How can a binder grip a patch of β-strands where acidic and other polar side chains lie among hydrophobic ones? Covering polar groups costs them their water, so they need new hydrogen-bond partners, while nonpolar surfaces need a close fit. Here a nanobody faces that problem on a bacterial MIP18 family-like domain-containing protein.

Target sequence: MTKKAKQFPVPPEQRTQPYWALLNNVIDPELGVGIVDLGLIYDVDIKDGCVEITMTFTSMGCPVGPSIIAQVEEVAEEIPDVEKVSINLVWEPAWTADRMNPDVRAMLAI

Starting nanobody: QVQLVESGGGLVQAEGSLRLSCLVSGDTAIDGSWGWYRQAPGKQREFVARISFSDGTYYADSVRGRFTISKDNSKKTLYLQMGSLQPEDTAVYYCRLSYFGSYWGQGTQVTVSS

The two are predicted to dock like this:
């Protein structure tokens, strides 16, 4: 079976490394759902002890955004061999519900 | 202090090609994540292409197969090779660097005539 090219944003079926589960411990307080399952983490990329976490929010005016970013930074420091954390906050491509874990999306009926 | 300057925009006929450049100045390594974005009049800015920390390349569906993103670390320059240009590609093109902060260029106009 030919391996599919890496996609951006990373789709749910390609979120397989342990650090995806670790990052999913950060909960969106409005929906009560892990931010990875919500599709808010677009990519996790590690080079030379530095992790870049590319992420978004469902709207630019998210009032809990700074708190979620701080939690992501704290959790990402627990990834093995990570010494520095860089948050890459993006608004393009825009979030859509298709980026969610399909099972979670089904449970939320959206 | 990081500054990004785009160049290489201009007027080109449909099916033509252009190469955009983004020169990075300042005291930083070109180890960050890079992107090209564009905004046409009256439209929201959209993602075009990205190079990740580990040099993975990614493209919006609308440009895949026609555009190629690349960088030259020795020249601190990001490139966008644009081929098979269409009038719908007309926009201001911006480069962006994410490296413990977010930095944007001023943009360069690309106009594709039919």
């Amino acid at each position: 079976m030919t391996k599919k090219a890496k996609q951006f944003p990373v789709p749910p079926e390609q979120r397989t490394q342990p650090y995806w589960a670790l990052l999913n411990n950060v909960i969106d307080p409005e929906l009560g759902v892990g931010i990875v399952d919500l599709g808010l983490i677009y990519d996790v990329d590690i080079k030379d002890g530095c992790v870049e976490i590319t992420m978004t929010f469902t709207s630019m005016g998210c009032p809990v955004g700074p708190s979620i970013i701080a939690q992501v930074e704290e959790v990402a420091e627990e990834i093995p061999d990570v010494e520095k954390v860089s948050i890459n906050l993006v608004w393009e491509p825009a979030w859509t519900a298709d980026r969610m874990n399909p099972d979670v999306r089904a449970m939320l009926a959206i | 202090q990081v500054q990004l300057v785009e160049s290489g925009g201009g007027l080109v006929q449909a099916e033509g090609s252009l190469r955009l450049s983004c020169l990075v100045s300042g005291d930083t390594a070109i180890d960050g994540s890079w992107g090209w974005y564009r905004q046409a009049p009256g439209k929201q800015r959209e993602f075009v292409a990205r190079i990740s920390f580990s040099d993975g390349t990614y493209y919006a569906d609308s440009v895949r197969g026609r555009f190629t993103i690349s960088k030259d670390n020795s020249k601190k320059t990001l490139y966008l090779q644009m081929g098979s240009l269409q009038p719908e590609d007309t926009a201001v093109y911006y480069c962006r660097l994410s490296y413990f902060g977010s930095y944007w260029g001023q943009g360069t106009q690309v106009t594709v005539s039919s």

All structures and outcomes are computed, with binding judged by a model's score and never measured at the bench. Numbering is sequential along each chain and follows no antibody scheme. Each trial changes the best nanobody so far, called the parent sequence. Residues belong to the nanobody unless marked as the target's.

## Trial 1: position 53

What does Phe53→Ile do in CDR2? The variant ranks higher and becomes the parent sequence. Isoleucine keeps the backbone hydrogen bond to target Asp45 and the packing against target Asp45, Cys50 and Glu52, while trading target Ser86 for Ile46 and Lys47. The branched side chain may fit this strand better than a flat ring. Elsewhere, Tyr58 gains a hydrogen bond to target Asp43, and Phe100 loses its steady hold on the target.

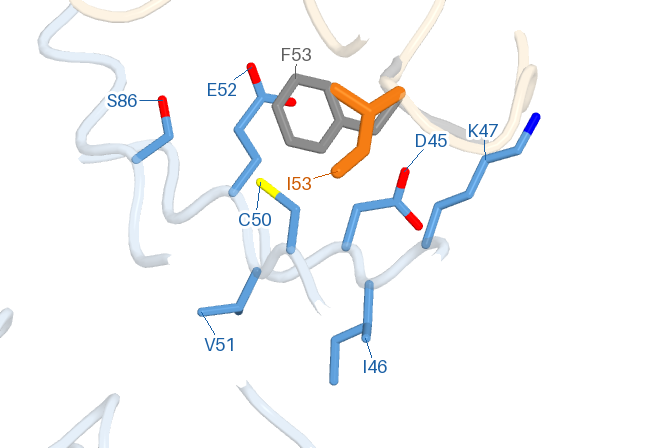
Phe53→Ile near target Asp45, Ile46, Lys47 and Ser86, with the old side chain gray, the new one orange and target residues blue. Dashes in these pictures mark polar contacts in a single prediction; the text goes by what most predictions agree on, which may be fewer bonds.

## Trial 2: position 58

How does Tyr58→Arg fare in CDR2? It is far inferior by the score. Tyrosine lies against target Lys6, Gln7 and Phe8 and hydrogen-bonds to target Asp43. The variant cannot be placed reliably, so lost ring packing and repulsion from target Lys6 are only possible explanations.

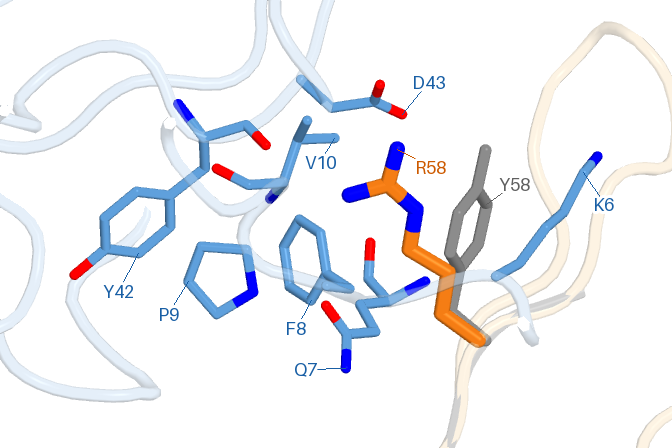
Tyr58→Arg laid onto the parent's pose, near target Lys6, Gln7, Phe8 and Asp43.

## Trial 3: positions 54 and 58

What follows from Ser54→Phe/Tyr58→Lys? Predicted binding is much weaker, and no convincing complex emerges. Phenylalanine lacks the hydroxyl that Ser54 offers target Asp45, and lysine removes the ring beside target Phe8. Either loss could be responsible.

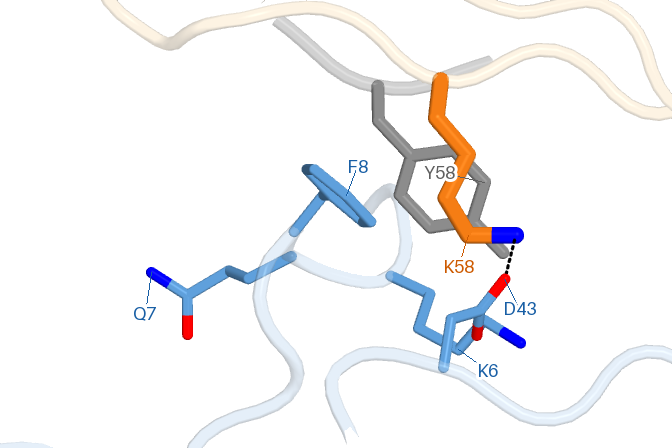
Tyr58→Lys with target Lys6, Gln7, Phe8 and Asp43.

## Trial 4: positions 52 and 53

Where does Ser52→Asn/Ile53→Val rank? It ranks far lower, with an uncertain binding mode. In the parent, Ser52 hydrogen-bonds to target Asp45 and Ile53 packs alongside it. Asparagine may be too long for that bond, or valine too short for that packing.

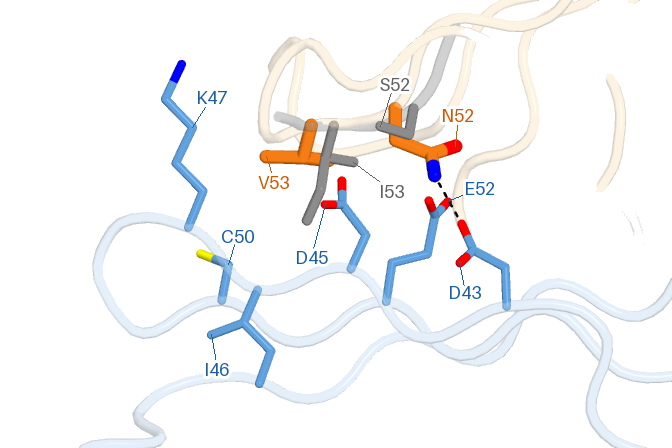
Ser52→Asn/Ile53→Val near target Asp45, Ile46, Lys47 and Glu52.

## Trial 5: positions 53 and 56

What is the effect of Ile53→Phe/Gly56→Gln? Predicted affinity decreases sharply. Gln56 rests against target Lys6, which glycine only grazes, and Phe100 regains target Lys84, but position 53 stops packing against target Asp45, Ile46 and Lys47. Undoing trial 1 probably contributes, though glutamine may add its own cost.

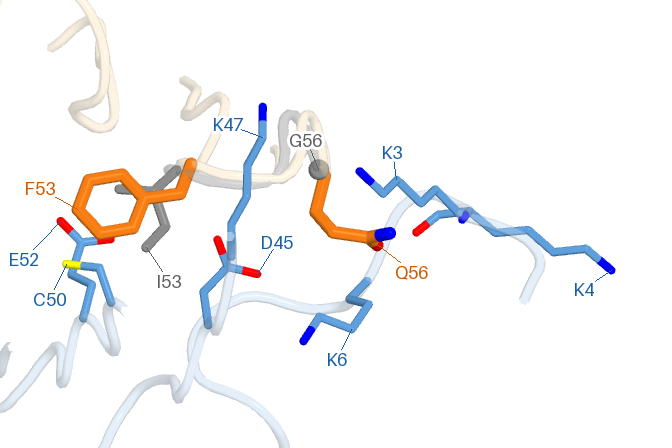
Ile53→Phe/Gly56→Gln with target Lys6, Asp45, Cys50 and Glu52.

## Trial 6: positions 54 and 96

How does Ser54→Arg/Arg96→Asn compare with the parent? The pair is predicted to be strongly deleterious and yields no dependable structure of the complex. It removes the hydroxyl bonded to target Asp45 and the long CDR3 side chain that hydrogen-bonds to target Asn88 and the backbone of target Leu89. Asparagine probably cannot span that distance.

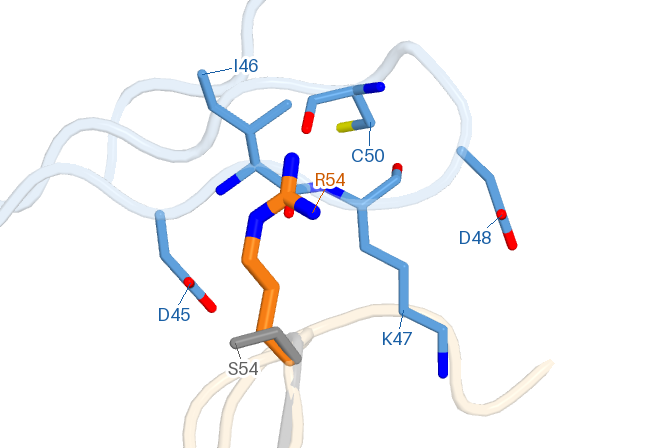
Ser54→Arg laid onto the parent's pose, near target Asp45, Lys47 and Asp48.

## Trial 7: positions 33 and 96

What happens with Ser33→Asp/Arg96→Gly? The design is far inferior by the score, and its position on the target is unresolved. Ser33 in CDR1 hydrogen-bonds to target Glu52, which an aspartate might repel. Glycine has no side chain to replace Arg96's bonds to target Asn88 and Leu89.

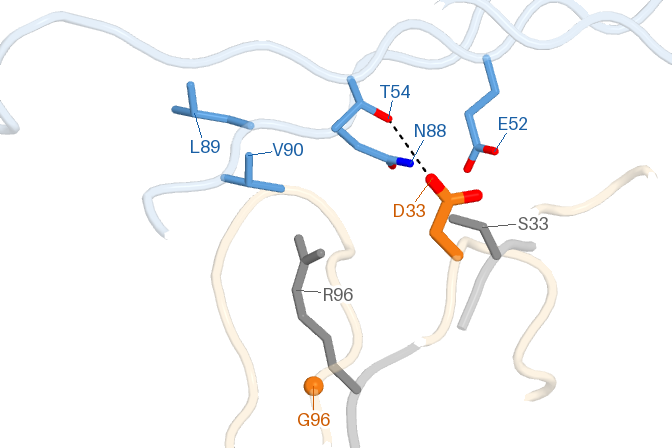
Ser33→Asp/Arg96→Gly with target Glu52, Asn88 and Leu89.

## Trial 8: positions 52 and 100

What does Ser52→Thr/Phe100→Tyr bring? Predicted binding becomes much weaker. Threonine keeps serine's contacts with target Asp45, and neither ring at position 100 touches the target consistently. Ile53 does lose its packing against target Ile46, but the contacts hardly explain so large a drop.

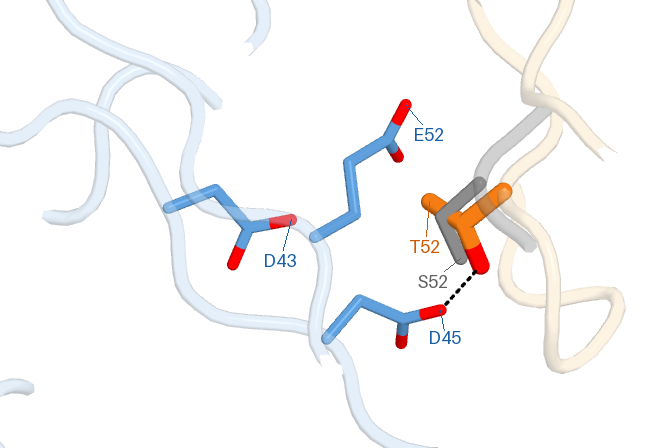
Ser52→Thr beside target Asp43, Asp45 and Glu52.

## Trial 9: positions 96 and 99

How does CDR3 respond to Arg96→Tyr/Tyr99→Glu? The variant ranks far lower and finds no trustworthy docking arrangement. Tyr99 has no lasting target contact, so losing Arg96's bonds to target Asn88 and Leu89 is a plausible cause. Adding negative charge near an acidic site could also matter.

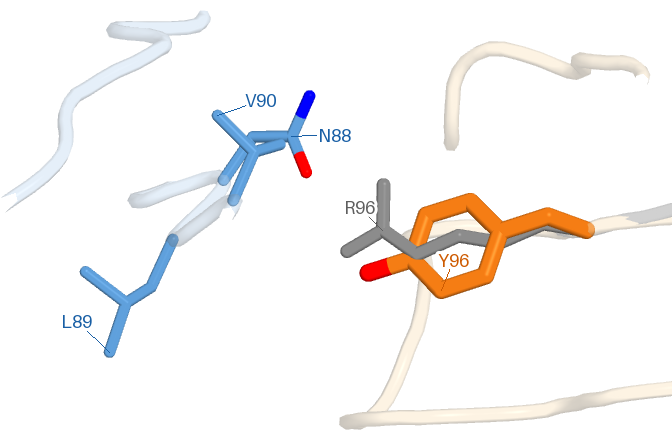
Arg96→Tyr laid onto the parent's pose, near target Asn88, Leu89 and Val90.

## Trial 10: position 33

What does the added methyl group of Ser33→Thr do? Predicted affinity decreases greatly. The hydrogen bond to target Glu52 survives and Phe100 picks up target Lys84, but Arg50 loses its salt bridge to target Glu52 and Tyr58 its bond to target Asp43. The extra bulk may disturb this polar network.

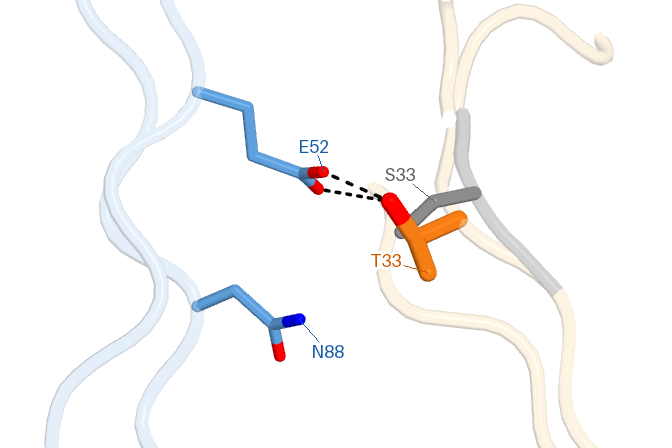
Ser33→Thr with target Glu52 and Asn88.

## Trial 11: positions 98 and 100

How does Ser98→Asn/Phe100→Tyr fare in CDR3? It is superior by the score, and both changes enter the parent sequence. Position 98 moves its hydrogen bond from target Asn88 to target Glu52 while still resting against the former, and Tyr100 settles onto target Ser86. Asparagine's greater reach may let it join Ser33 and Arg50 around that glutamate, although this trial cannot divide the credit.

Elsewhere, Arg45 gains packing against target Glu92. Ser52 loses its packing against target Asp45, and Tyr58 its bond to target Asp43.

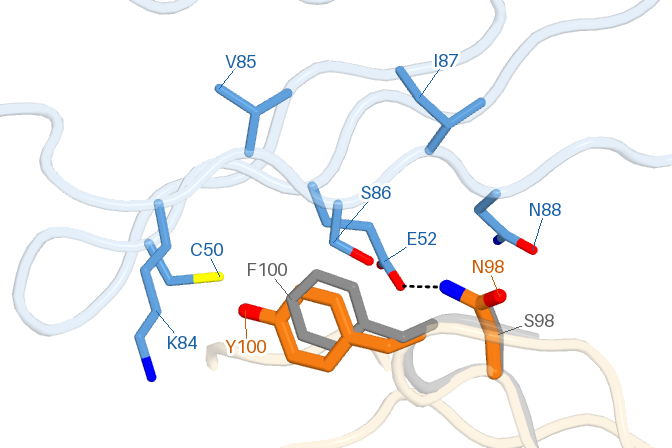
Ser98→Asn/Phe100→Tyr near target Glu52, Lys84, Ser86 and Asn88.

## Trial 12: position 33

What comes of Ser33→Gly? The change is predicted to be highly deleterious. A backbone hydrogen bond to target Glu52 replaces serine's, Tyr100 shifts from target Ser86 to Lys84, and Arg45 loses its packing against target Glu92. Together with the threonine result, this suggests a need for a hydroxyl without extra bulk.

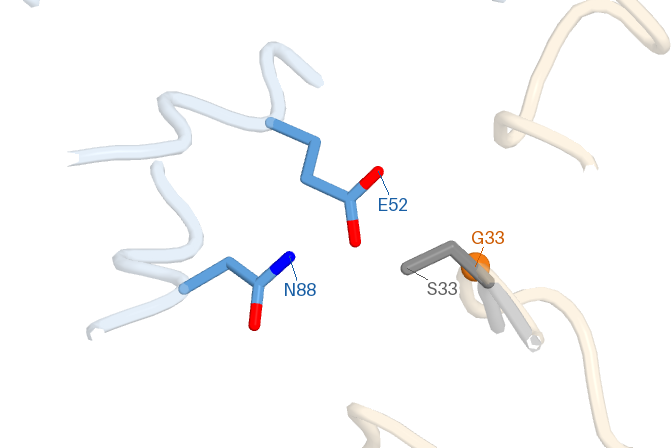
Ser33→Gly with target Glu52 and Asn88.

## Trial 13: positions 58 and 96

Where does Tyr58→Ser/Arg96→His stand? It ranks far lower. Ser58 still meets target Phe8 and bonds to the backbone of target Lys6, but lacks the ring's packing against target Lys6 and Gln7. His96 only brushes target Asn88, forfeiting arginine's hydrogen bonds, and Arg50 ends up near the like charge of target Lys6. Both changes may contribute.

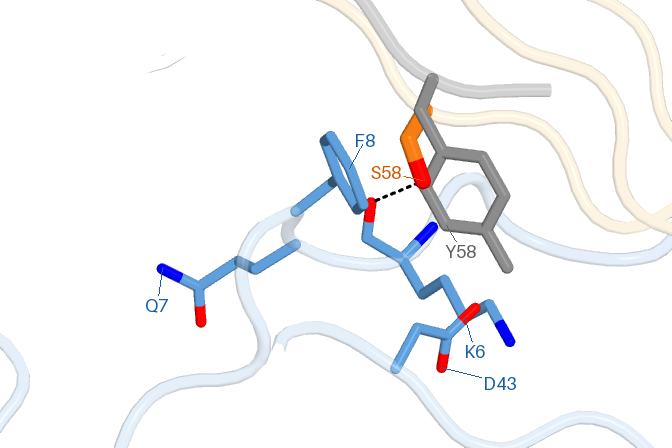
Tyr58→Ser beside target Lys6, Gln7, Phe8 and Asp43.

## Trial 14: positions 50 and 100

What does Arg50→Trp/Tyr100→Ile do? Predicted binding is weaker. Arg50 in CDR2 forms salt bridges with target Asp43 and Glu52, hydrogen-bonds to target Thr54 and leans on target Phe8, whereas tryptophan merely skims target Asn88. Ile100 loses tyrosine's contact with target Ser86. Tyr58 leaves target Gln7 but gains hydrogen bonds to target Lys6 and Asp43, which may cushion the loss.

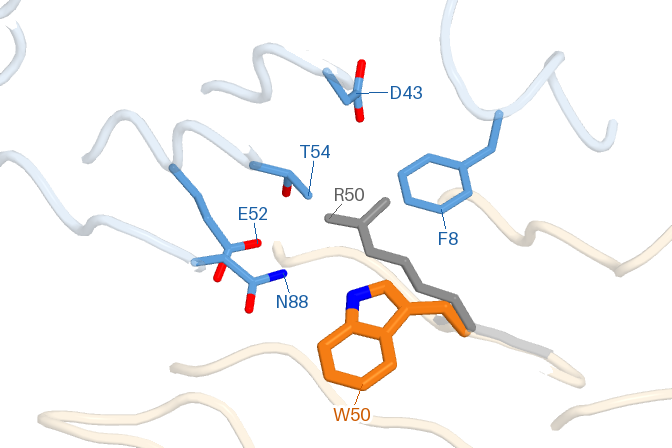
Arg50→Trp with target Phe8, Asp43, Glu52, Thr54 and Asn88.

## Trial 15: position 98

What if Asn98→Ser is made while Tyr100 stays? Predicted affinity decreases steeply. The hydrogen bond returns from target Glu52 to Asn88, and Tyr100 swings from target Ser86 to Lys84. This single reversal shows that Asn98 matters when tyrosine occupies position 100, perhaps by anchoring CDR3 to the glutamate.

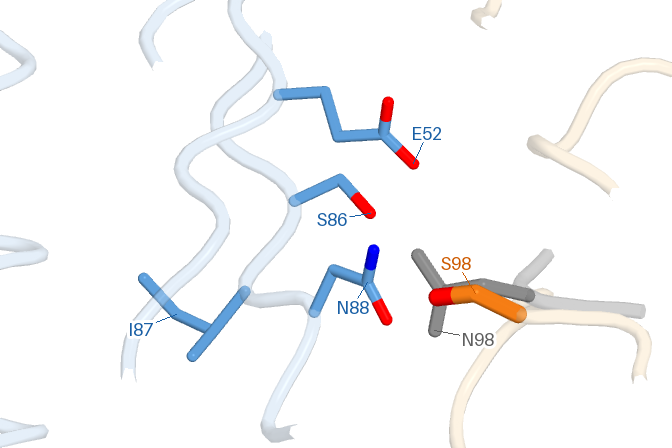
Asn98→Ser near target Glu52, Ser86 and Asn88.

## Trial 16: positions 53 and 98

How does Ile53→Tyr/Asn98→Ser turn out? It is far inferior by the score, with no reliable complex to inspect. Serine at position 98 is already costly alone, so tyrosine's share is unknown, though its ring may fit poorly where isoleucine meets target Ile46 and Lys47.

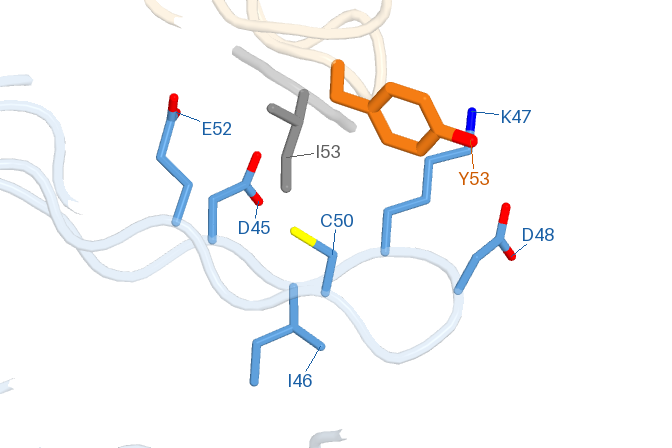
Ile53→Tyr laid onto the parent's pose, near target Asp45, Ile46, Lys47 and Cys50.

## Trial 17: positions 52 and 53

What results from Ser52→Tyr/Ile53→Asp? Predicted binding is far weaker, and the nanobody's placement is uncertain. Tyrosine may crowd the spot where serine bonds to target Asp45, while aspartate would replace hydrophobic packing with a negative charge near target Asp45 and Glu52.

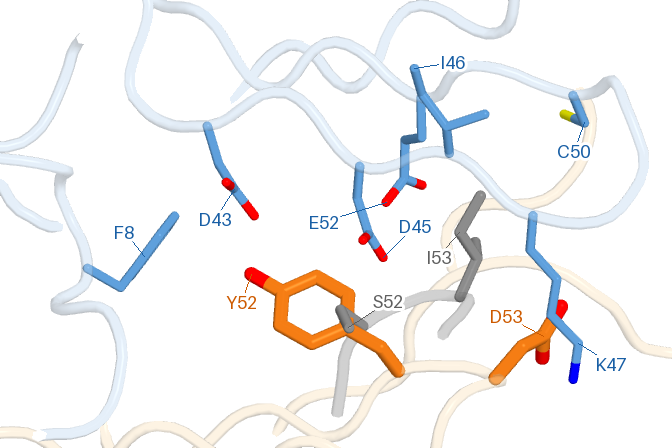
Ser52→Tyr/Ile53→Asp laid onto the parent's pose, near target Asp43, Asp45, Lys47 and Glu52.

## The resulting design

The best design comes from trial 11 and carries Phe53→Ile/Ser98→Asn/Phe100→Tyr. It ranks far higher than the starting nanobody, and its interface is predicted with moderate confidence.

Final sequence: QVQLVESGGGLVQAEGSLRLSCLVSGDTAIDGSWGWYRQAPGKQREFVARISISDGTYYADSVRGRFTISKDNSKKTLYLQMGSLQPEDTAVYYCRLNYYGSYWGQGTQVTVSS

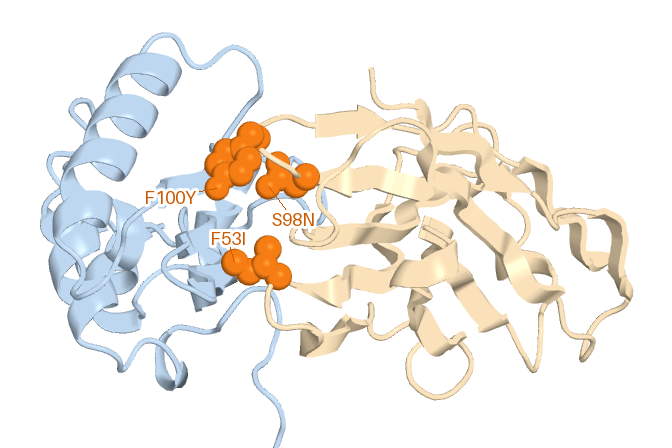
The final complex, with the target pale blue, the nanobody pale orange and the side chains that differ from the start as orange spheres.

## What this target wants

The predictions favor closely fitted partners for the target's acidic side chains. Arg50 bridges target Asp43 and Glu52, Ser33 and Asn98 hydrogen-bond to that same glutamate, and the small hydroxyls of Ser52 and Ser54 meet target Asp45. Arg96 supplies a long donor for target Asn88 and the Leu89 backbone.

Around this polar center, they favor branched, aliphatic Ile53 against target Asp45 through Lys47, and aromatic Tyr58 against target Lys6 through Phe8. Tyr100 rests on target Ser86, though its own benefit is not established. Framework residues Tyr37, Arg45 and Phe47 surround target Glu92 and remain untested.

The predictions argue against enlarging or removing the Ser33 side chain, shortening Asn98 to serine, restoring phenylalanine at position 53 or putting arginine at position 58. Less directly, because the evidence comes from paired changes, they also discourage adding bulk at positions 52 and 54, placing acids near the target's carboxylates, and giving up Arg50 or Arg96.